# Shaping a nanobody interface with hemerythrin

The starting design was a nanobody (VHH) that lay with all three CDR loops against a helical face of hemerythrin from Betaproteobacteria. All structures, and every gain, loss or neutral effect described here, were estimated by computation rather than measured.

Target sequence: MLTVLYDEPAQARMPSPEPGDVDATHQALAELIEGLIQADSAAFASRFAALLALMRLHIAEEGGLMRASRYPGIAEHEGEHHRVLGELVQLNLSLKKHGRVALARAYVKEGLAPWFDLHMATMDAALTAHLARAA

Starting nanobody: QVQLQESGGGLVQAGGSLRLSCAASRSTGLPLLVNWYRQPPGMQRELVATIDRDGDTEYADSVKGRFTISRDRARNTVYLQMNSLKPEDTGVYYCNAIYFSPRGLRIEDYWGQGTQVTVSS

Folding the sequences together gives this model.
Amino acid sequence: MLTVLYDEPAQARMPSPEPGDVDATHQALAELIEGLIQADSAAFASRFAALLALMRLHIAEEGGLMRASRYPGIAEHEGEHHRVLGELVQLNLSLKKHGRVALARAYVKEGLAPWFDLHMATMDAALTAHLARAA
Amino acid sequence: QVQLQESGGGLVQAGGSLRLSCAASRSTGLPLLVNWYRQPPGMQRELVATIDRDGDTEYADSVKGRFTISRDRARNTVYLQMNSLKPEDTGVYYCNAIYFSPRGLRIEDYWGQGTQVTVSS
């Protein structure tokens, strides 16, 4: 639908998120990623869907901070977010349609977890430094 | 780009054994996951066995205890040892390997051309 192009994004209508909200979301993501690596097959699909939802929240929160602070790196930062989100969406569909738990678990363990650590240490750290200067 | 070559198929009597091989054309690191599928005559492809980077394996219920998936990292080759073969194991067996793309977190899905296994009663 044209709703996304027609309607303003949800984060444009909410109060600007605070750094503490982002920290809480980061902690929740880290815990969910670790839990997914260890989850049994029966629990995996529902927990993966929760990861996808939390990743969308993370993206919305950081996007709000980047726009409110006029972060010059927003295009590159959001580009990386959207690329990873796209892969997670495809894996979620594969889980729902084909039960590919082994694939999704391997992806989280070998791809997403190292990516999340690096992303936090580099791009999110740069955003944090920018926000500190803007304050 | 990776090319996969299956081998080891053939005609065998029920109760016999075969070992299938899946050799990758180049080493760009260990695949994220390697699967064996089979396609019985007139039926859809079905998953048979899976091996991940840690060497953890999973099997379809119909082959548990009879089939073993394994890997030789030095040769970039994955094997499927098939023991106690039954006529219902007849089909084309396909190797499927999944890698990370050079662009980071995108996955790339590669398939061999298949090897025929025929189990006579």
């Amino acid at each position: 639908m044209l709703t996304v192009l027609y309607d303003e994004p949800a984060q444009a209508r909410m109060p600007s998120p605070e750094p503490g909200d982002v920290d809480a979301t980061h902690q929740a993501l880290a815990e969910l990623i670790e839990g997914l690596i260890q989850a049994d097959s029966a629990a995996f699909a529902s927990r993966f869907a929760a990861l996808l939802a939390l990743m969308r929240l993370h993206i919305a929160e950081e996007g709000g901070l980047m726009r409110a602070s006029r972060y010059p790196g927003i295009a590159e930062h959001e580009g990386e977010h959207h690329r990873v989100l796209g892969e997670l969406v495809q894996l979620n569909l594969s889980l729902k349609k084909h039960g590919r738990v082994a694939l999704a678990r391997a992806y989280v363990k070998e791809g997403l977890a190292p990516w999340f650590d690096l992303h936090m240490a580099t791009m999110d750290a740069a955003l944090t430094a920018h926000l500190a200067r803007a304050a | 780009q990776v090319q996969l070559q299956e081998s080891g198929g053939g005609l065998v009597q029920a109760g016999g054994s075969l070992r299938l091989s899946c050799a990758a054309s180049r080493s760009t690191g260990l695949p994220l996951l390697v699967n064996w599928y089979r396609q019985p005559p007139g039926m859809q492809r079905e998953l048979v066995a899976t091996i991940d980077r840690d060497g953890d394996t999973e099997y379809a219920d119909s082959v548990k205890g009879r089939f073993t998936i394994s890997r030789d990292r030095a040769r970039n080759t994955v094997y499927l040892q098939m023991n106690s073969l039954k006529p219902e194991d007849t089909g084309v067996y396909y190797c499927n390997a999944i890698y990370f793309s050079p662009r980071g977190l995108r996955i790339e899905d590669y398939w061999g051309q298949g090897t025929q296994v025929t189990v006579s009663s």

Residues are numbered sequentially along each chain, not by an antibody scheme. CDR1 rested on target Ala102, Leu103, Ala106 and Glu110, while CDR2 formed salt bridges with target Lys109 and Glu110. CDR3 covered target Leu103, Tyr107, Gly111 and Trp115 and reached across to Glu87. Each variant was made from the running best and compared with it.

## The charged rim and hydrophobic centre

The first variant combined R53N and D54P in CDR2, where Arg53 had paired with target Glu110 and Asp54 with target Lys109. The result was a large predicted loss. No reliable pose emerged, plausibly because both salt bridges were removed and proline constrained the loop.

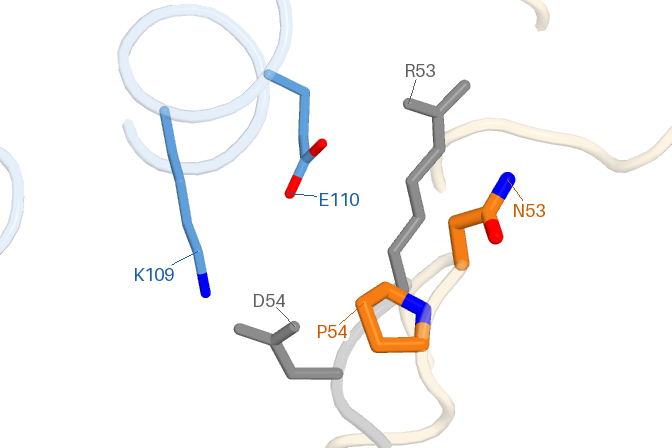
R53N and D54P beside target Lys109 and Glu110, with old side chains in gray, new ones in orange and target residues in blue. Here and below, any dashes link polar atoms that lie close in one sampled model; only those that persist from model to model count as bonds in the text.

L33V and L105F changed two leucines: Leu33 had touched target Ala102 and Leu103, and Leu105 had covered target Tyr107, Gly111 and Trp115, hydrogen bonding to the tyrosine through its backbone. A large predicted loss followed. Without a dependable structure, neither edit could be singled out.

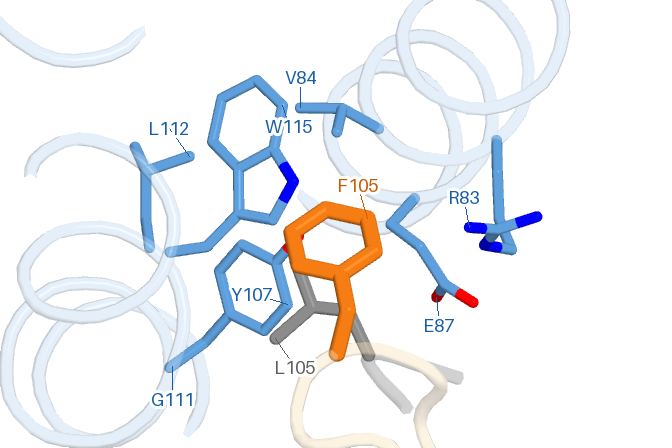
L105F among target residues including Tyr107, Gly111 and Trp115.

R53A and R106T replaced arginines that had met target Glu110 and Glu87, respectively. This too gave a large predicted loss. The binder's placement became uncertain, perhaps because two positive charges facing acidic residues disappeared together.

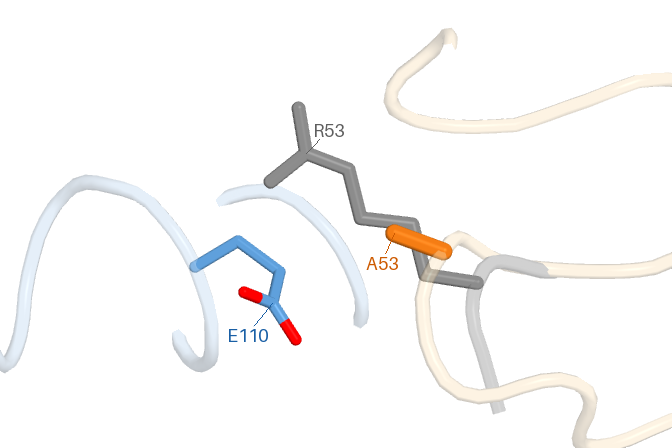
R53A beside target Glu110.

In CDR3, R106L altered the contact with target Glu87, and I107S replaced a side chain resting on target Leu103 and Tyr107. The predicted loss was large. No convincing complex formed, and a small polar serine would probably cover that hydrophobic surface poorly.

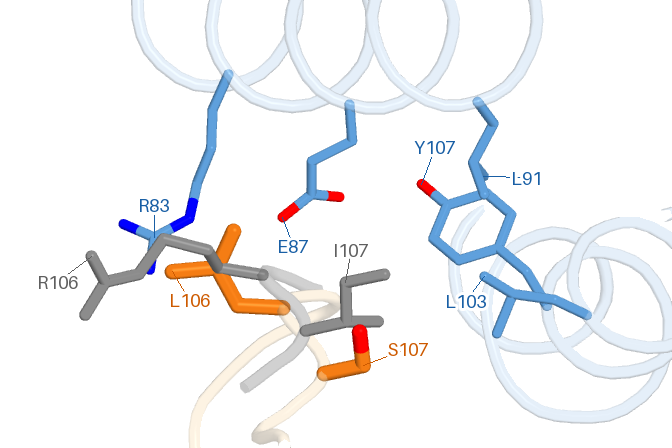
R106L and I107S near target Glu87, Leu91, Leu103 and Tyr107.

L32Q changed a residue lying against target Ala106 and Glu110, while R103W changed one with no lasting contact. Together they produced a large predicted loss. The pose was unresolved, so a penalty for burying polar glutamine remained only a possibility.

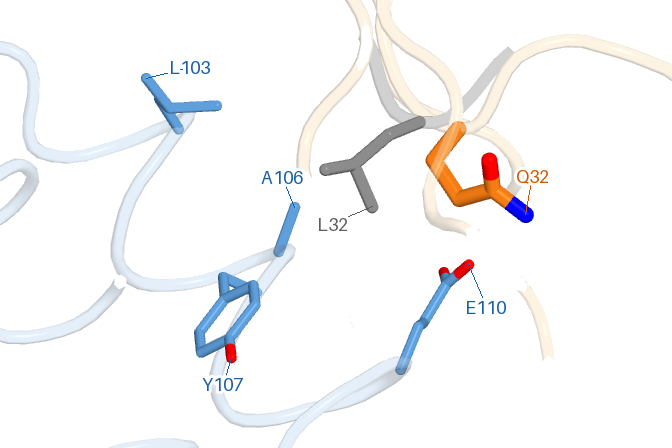
L32Q near target Leu103, Ala106, Tyr107 and Glu110.

I107F alone enlarged the side chain over target Leu103 and Tyr107. It caused a large predicted loss, again without a reliable pose. Since phenylalanine is also hydrophobic, the site appeared sensitive to size and shape.

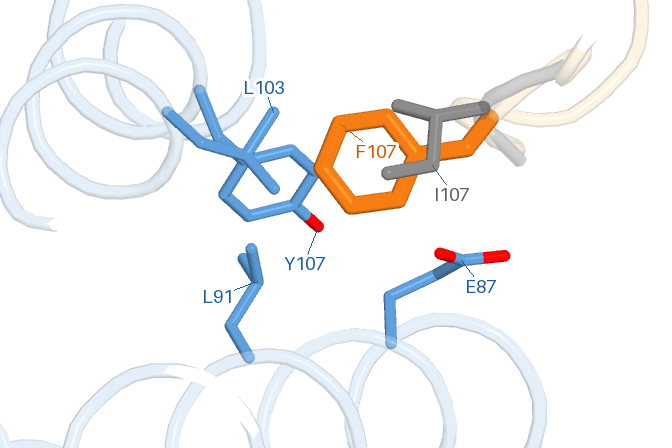
I107F among target Glu87, Leu91, Leu103 and Tyr107.

## Around target Ala102 and Leu103

L33V was next paired with I98D. Both old residues had touched target Leu103, and binder Leu33 had also reached target Ala102. This variant brought a large predicted gain and became the running best. Both new residues retained contact with target Leu103, Asp98 formed a salt bridge with target Arg100, and binder Thr50 and Glu58 settled against target Ala102. The new charge pair was the likeliest cause, although the smaller valine may have helped CDR2 approach.

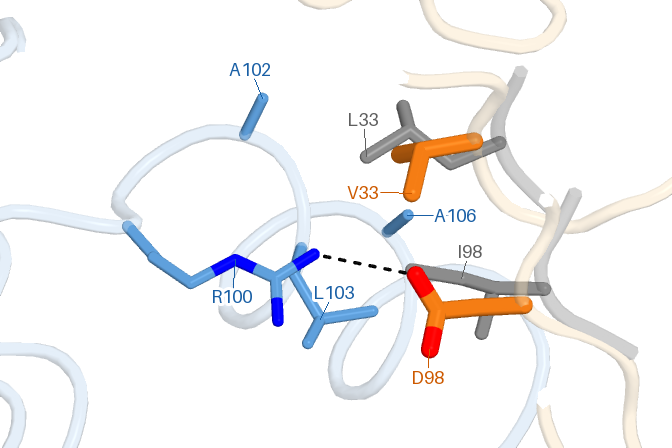
L33V and I98D near target Arg100, Ala102, Leu103 and Ala106.

E58F replaced a glutamate that had touched target Val101 and Ala102 and hydrogen bonded to the latter's backbone. The predicted effect was neutral. Phe58 made no persistent contact, suggesting that those interactions were dispensable.

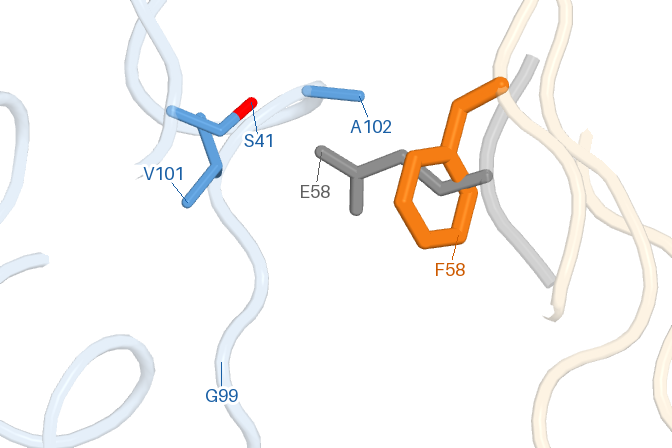
E58F near target Ser41, Val101 and Ala102.

## The flanks and centre of the helical face

R53K exchanged the salt-bridge partner of target Glu110 for another cation. The prediction was essentially unchanged. Lys53 only grazed the glutamate, so a nearby positive charge may have been sufficient.

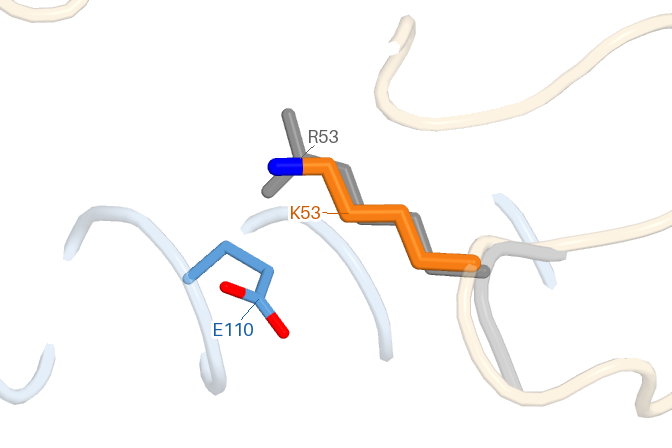
R53K beside target Glu110.

G104I added a side chain at a CDR3 position that had made no stable contact. It yielded a predicted gain and was carried forward. Ile104 merely brushed target Arg83, while binder Leu105 reached target Glu80 but gave up its contact with target Gly111 and its backbone hydrogen bond to target Tyr107. These contacts did not readily explain the gain, though replacing glycine may have stiffened the loop.

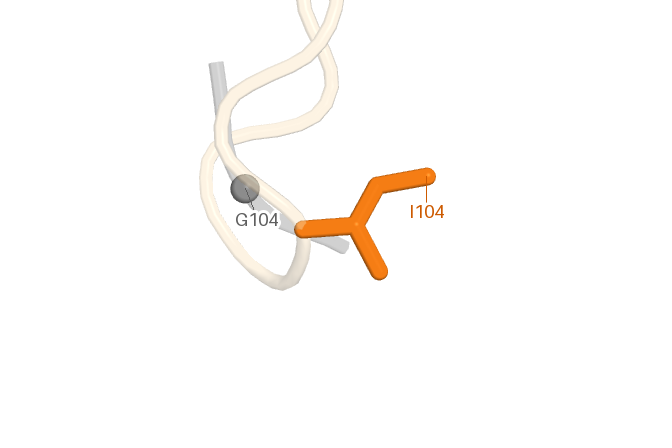
G104I, with no target residue near enough to be drawn.

L32Y and D98K replaced the leucine on target Ala106, Tyr107 and Glu110 and the aspartate on target Arg100 and Leu103. The pair incurred a large predicted loss. The pose shifted: Tyr32 lay on target Leu103 and Ala106, Lys98 scarcely reached that leucine, and target Arg100 paired with binder Asp52 and Glu58 instead. Charge repulsion and the bulkier ring could both have displaced the binder.

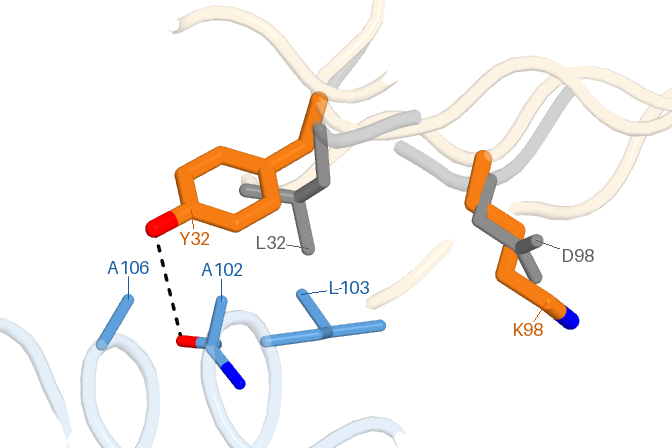
L32Y and D98K near target Ala102, Leu103 and Ala106, with the old binder superimposed on the new pose.

## The surface around target Glu87, Tyr107 and Trp115

L105W and R106T altered a leucine touching target Glu80, Arg83, Val84 and Trp115 and an arginine skimming target Glu87. Neither gain nor loss was predicted. Trp105 spread over a broader surface and hydrogen bonded to target Tyr107, while Thr106 remained marginal. Wider contact alone was apparently no advantage.

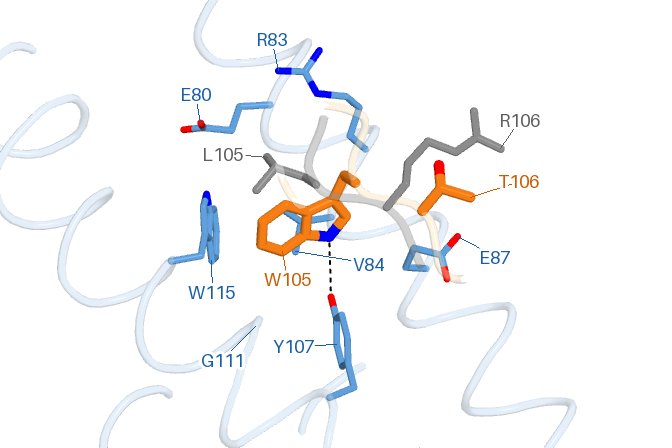
L105W and R106T near target Val84, Glu87, Tyr107 and Trp115.

E58D shortened the residue on target Val101 and Ala102, and F100L removed a ring lying on target Tyr107 and Gly111. The variant was predicted to be about level with the running best. Asp58 disengaged and Leu100 kept only the tyrosine contact, but binder Leu105 regained target Gly111 and its bond to target Tyr107, possibly compensating.

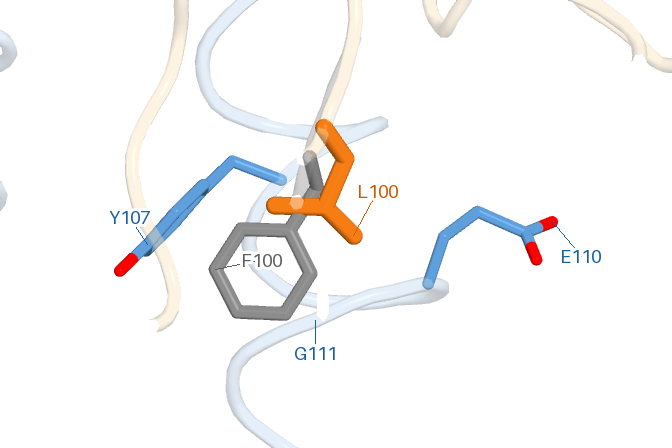
F100L beside target Tyr107, Glu110 and Gly111.

R53E reversed the charge paired with target Glu110, and R106K changed the residue lightly touching target Glu87. A predicted loss resulted. Lys106 formed a salt bridge with target Glu87, but Glu53 held no contact, and repulsion from target Glu110 probably outweighed the new pairing.

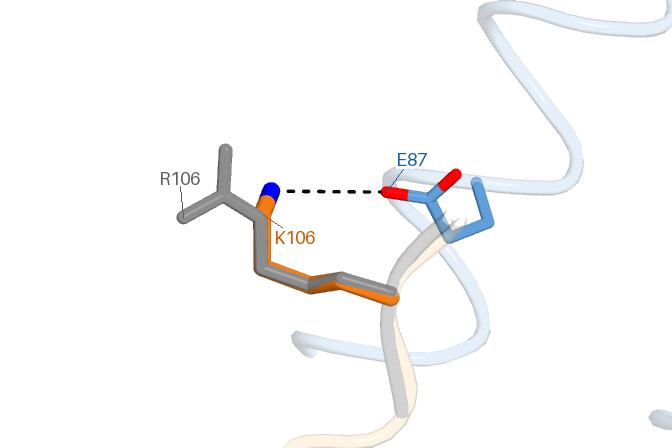
R106K beside target Glu87.

P102R replaced a proline without sustained contact, and L105H the leucine on target Glu80, Arg83, Val84 and Trp115. Their predicted gain made this the running best. Arg102 just reached target Glu110, while His105 lay against target Val84, Glu87, Tyr107 and Trp115 and hydrogen bonded to the tyrosine. A compact polar ring may have suited this mixed surface, although its contribution could not be separated from that of the arginine.

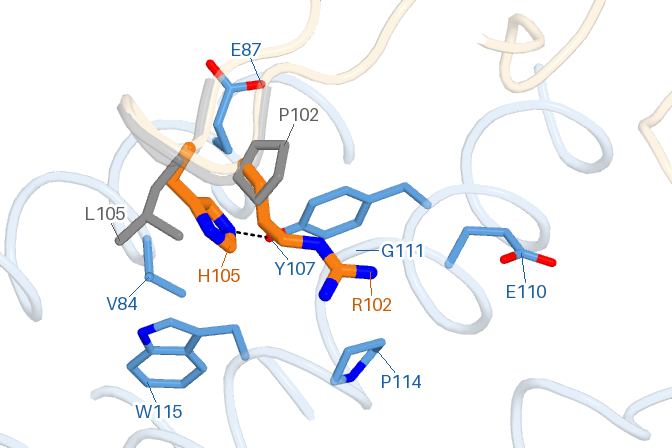
P102R and L105H near target Val84, Glu87, Tyr107, Glu110 and Trp115.

## From target Arg100 to the aromatic patch

D98I and F100L changed the aspartate on target Arg100 and Leu103 and the phenylalanine on target Tyr107 and Gly111. The outcome was a large predicted loss. Both replacements preserved the packing, but the salt bridge vanished, as did hydrogen bonds from binder Asn35 and Glu58. Because F100L had been tolerated alongside E58D, removal of Asp98 was the more probable cause.

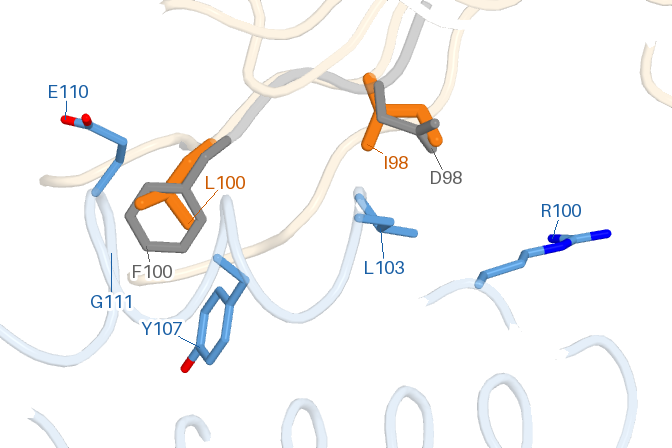
D98I and F100L near target Arg100, Leu103, Tyr107 and Gly111.

E58Y and I104Y replaced the glutamate bonded to the backbone of target Ala102 and the isoleucine brushing target Arg83. No appreciable change was predicted. Tyr58 touched the alanine without the hydrogen bond, and Tyr104 stayed at the fringe, suggesting that both positions had room for a ring.

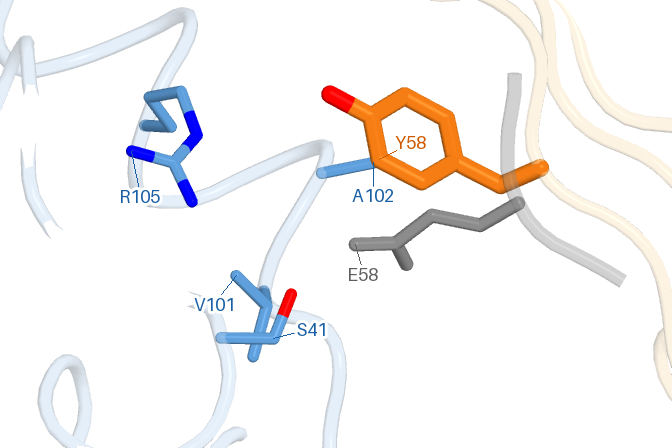
E58Y near target Ser41, Val101, Ala102 and Arg105.

F100L and H105F altered the ring on target Tyr107 and Gly111 and the histidine on target Val84, Glu87, Tyr107 and Trp115. They led to a predicted loss. Leu100 retained only target Tyr107, and Phe105, unable to make the histidine's hydrogen bond, retained only target Val84 and Trp115. Thinner coverage of this patch was a plausible cause, though neither edit was isolated.

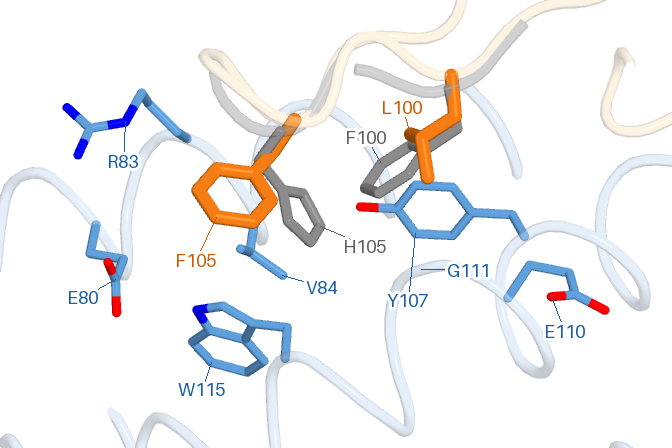
F100L and H105F near target Val84, Tyr107, Gly111 and Trp115.

## The whole interface

The best design overall carried L33V, I98D, P102R, G104I and L105H. It represented a large predicted gain over the start, with a confidently modelled interface.

Final nanobody: QVQLQESGGGLVQAGGSLRLSCAASRSTGLPLVVNWYRQPPGMQRELVATIDRDGDTEYADSVKGRFTISRDRARNTVYLQMNSLKPEDTGVYYCNADYFSRRIHRIEDYWGQGTQVTVSS

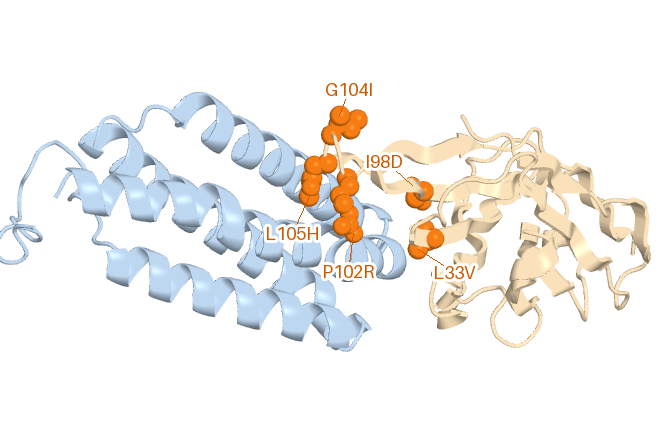
The final complex, with the target in pale blue, the binder in pale orange and side chains that differ from the start as orange spheres.

The predictions favored a closely fitted hydrophobic centre bordered by complementary charges. Binder Leu32, Val33 and Ile107 supplied modest aliphatic side chains around target Leu103 and Tyr107, and Phe100 covered target Tyr107 and Gly111. The best-supported polar feature was an acid at binder position 98 facing target Arg100, assisted by a hydrogen bond from binder Asn35. The preferred design also kept a cation at position 53 for target Glu110, Asp54 for target Lys109, and a compact hydrogen-bonding ring at position 105 against target Tyr107 and Trp115. Binder position 58 was permissive, and position 104 accepted isoleucine or tyrosine in place of glycine.

The predictions disfavored phenylalanine at binder position 107. On the less direct evidence of paired edits, they also argued against serine there, glutamine or tyrosine at 32, phenylalanine at 105, proline at 54, and removing or reversing the charge at 53 or 98.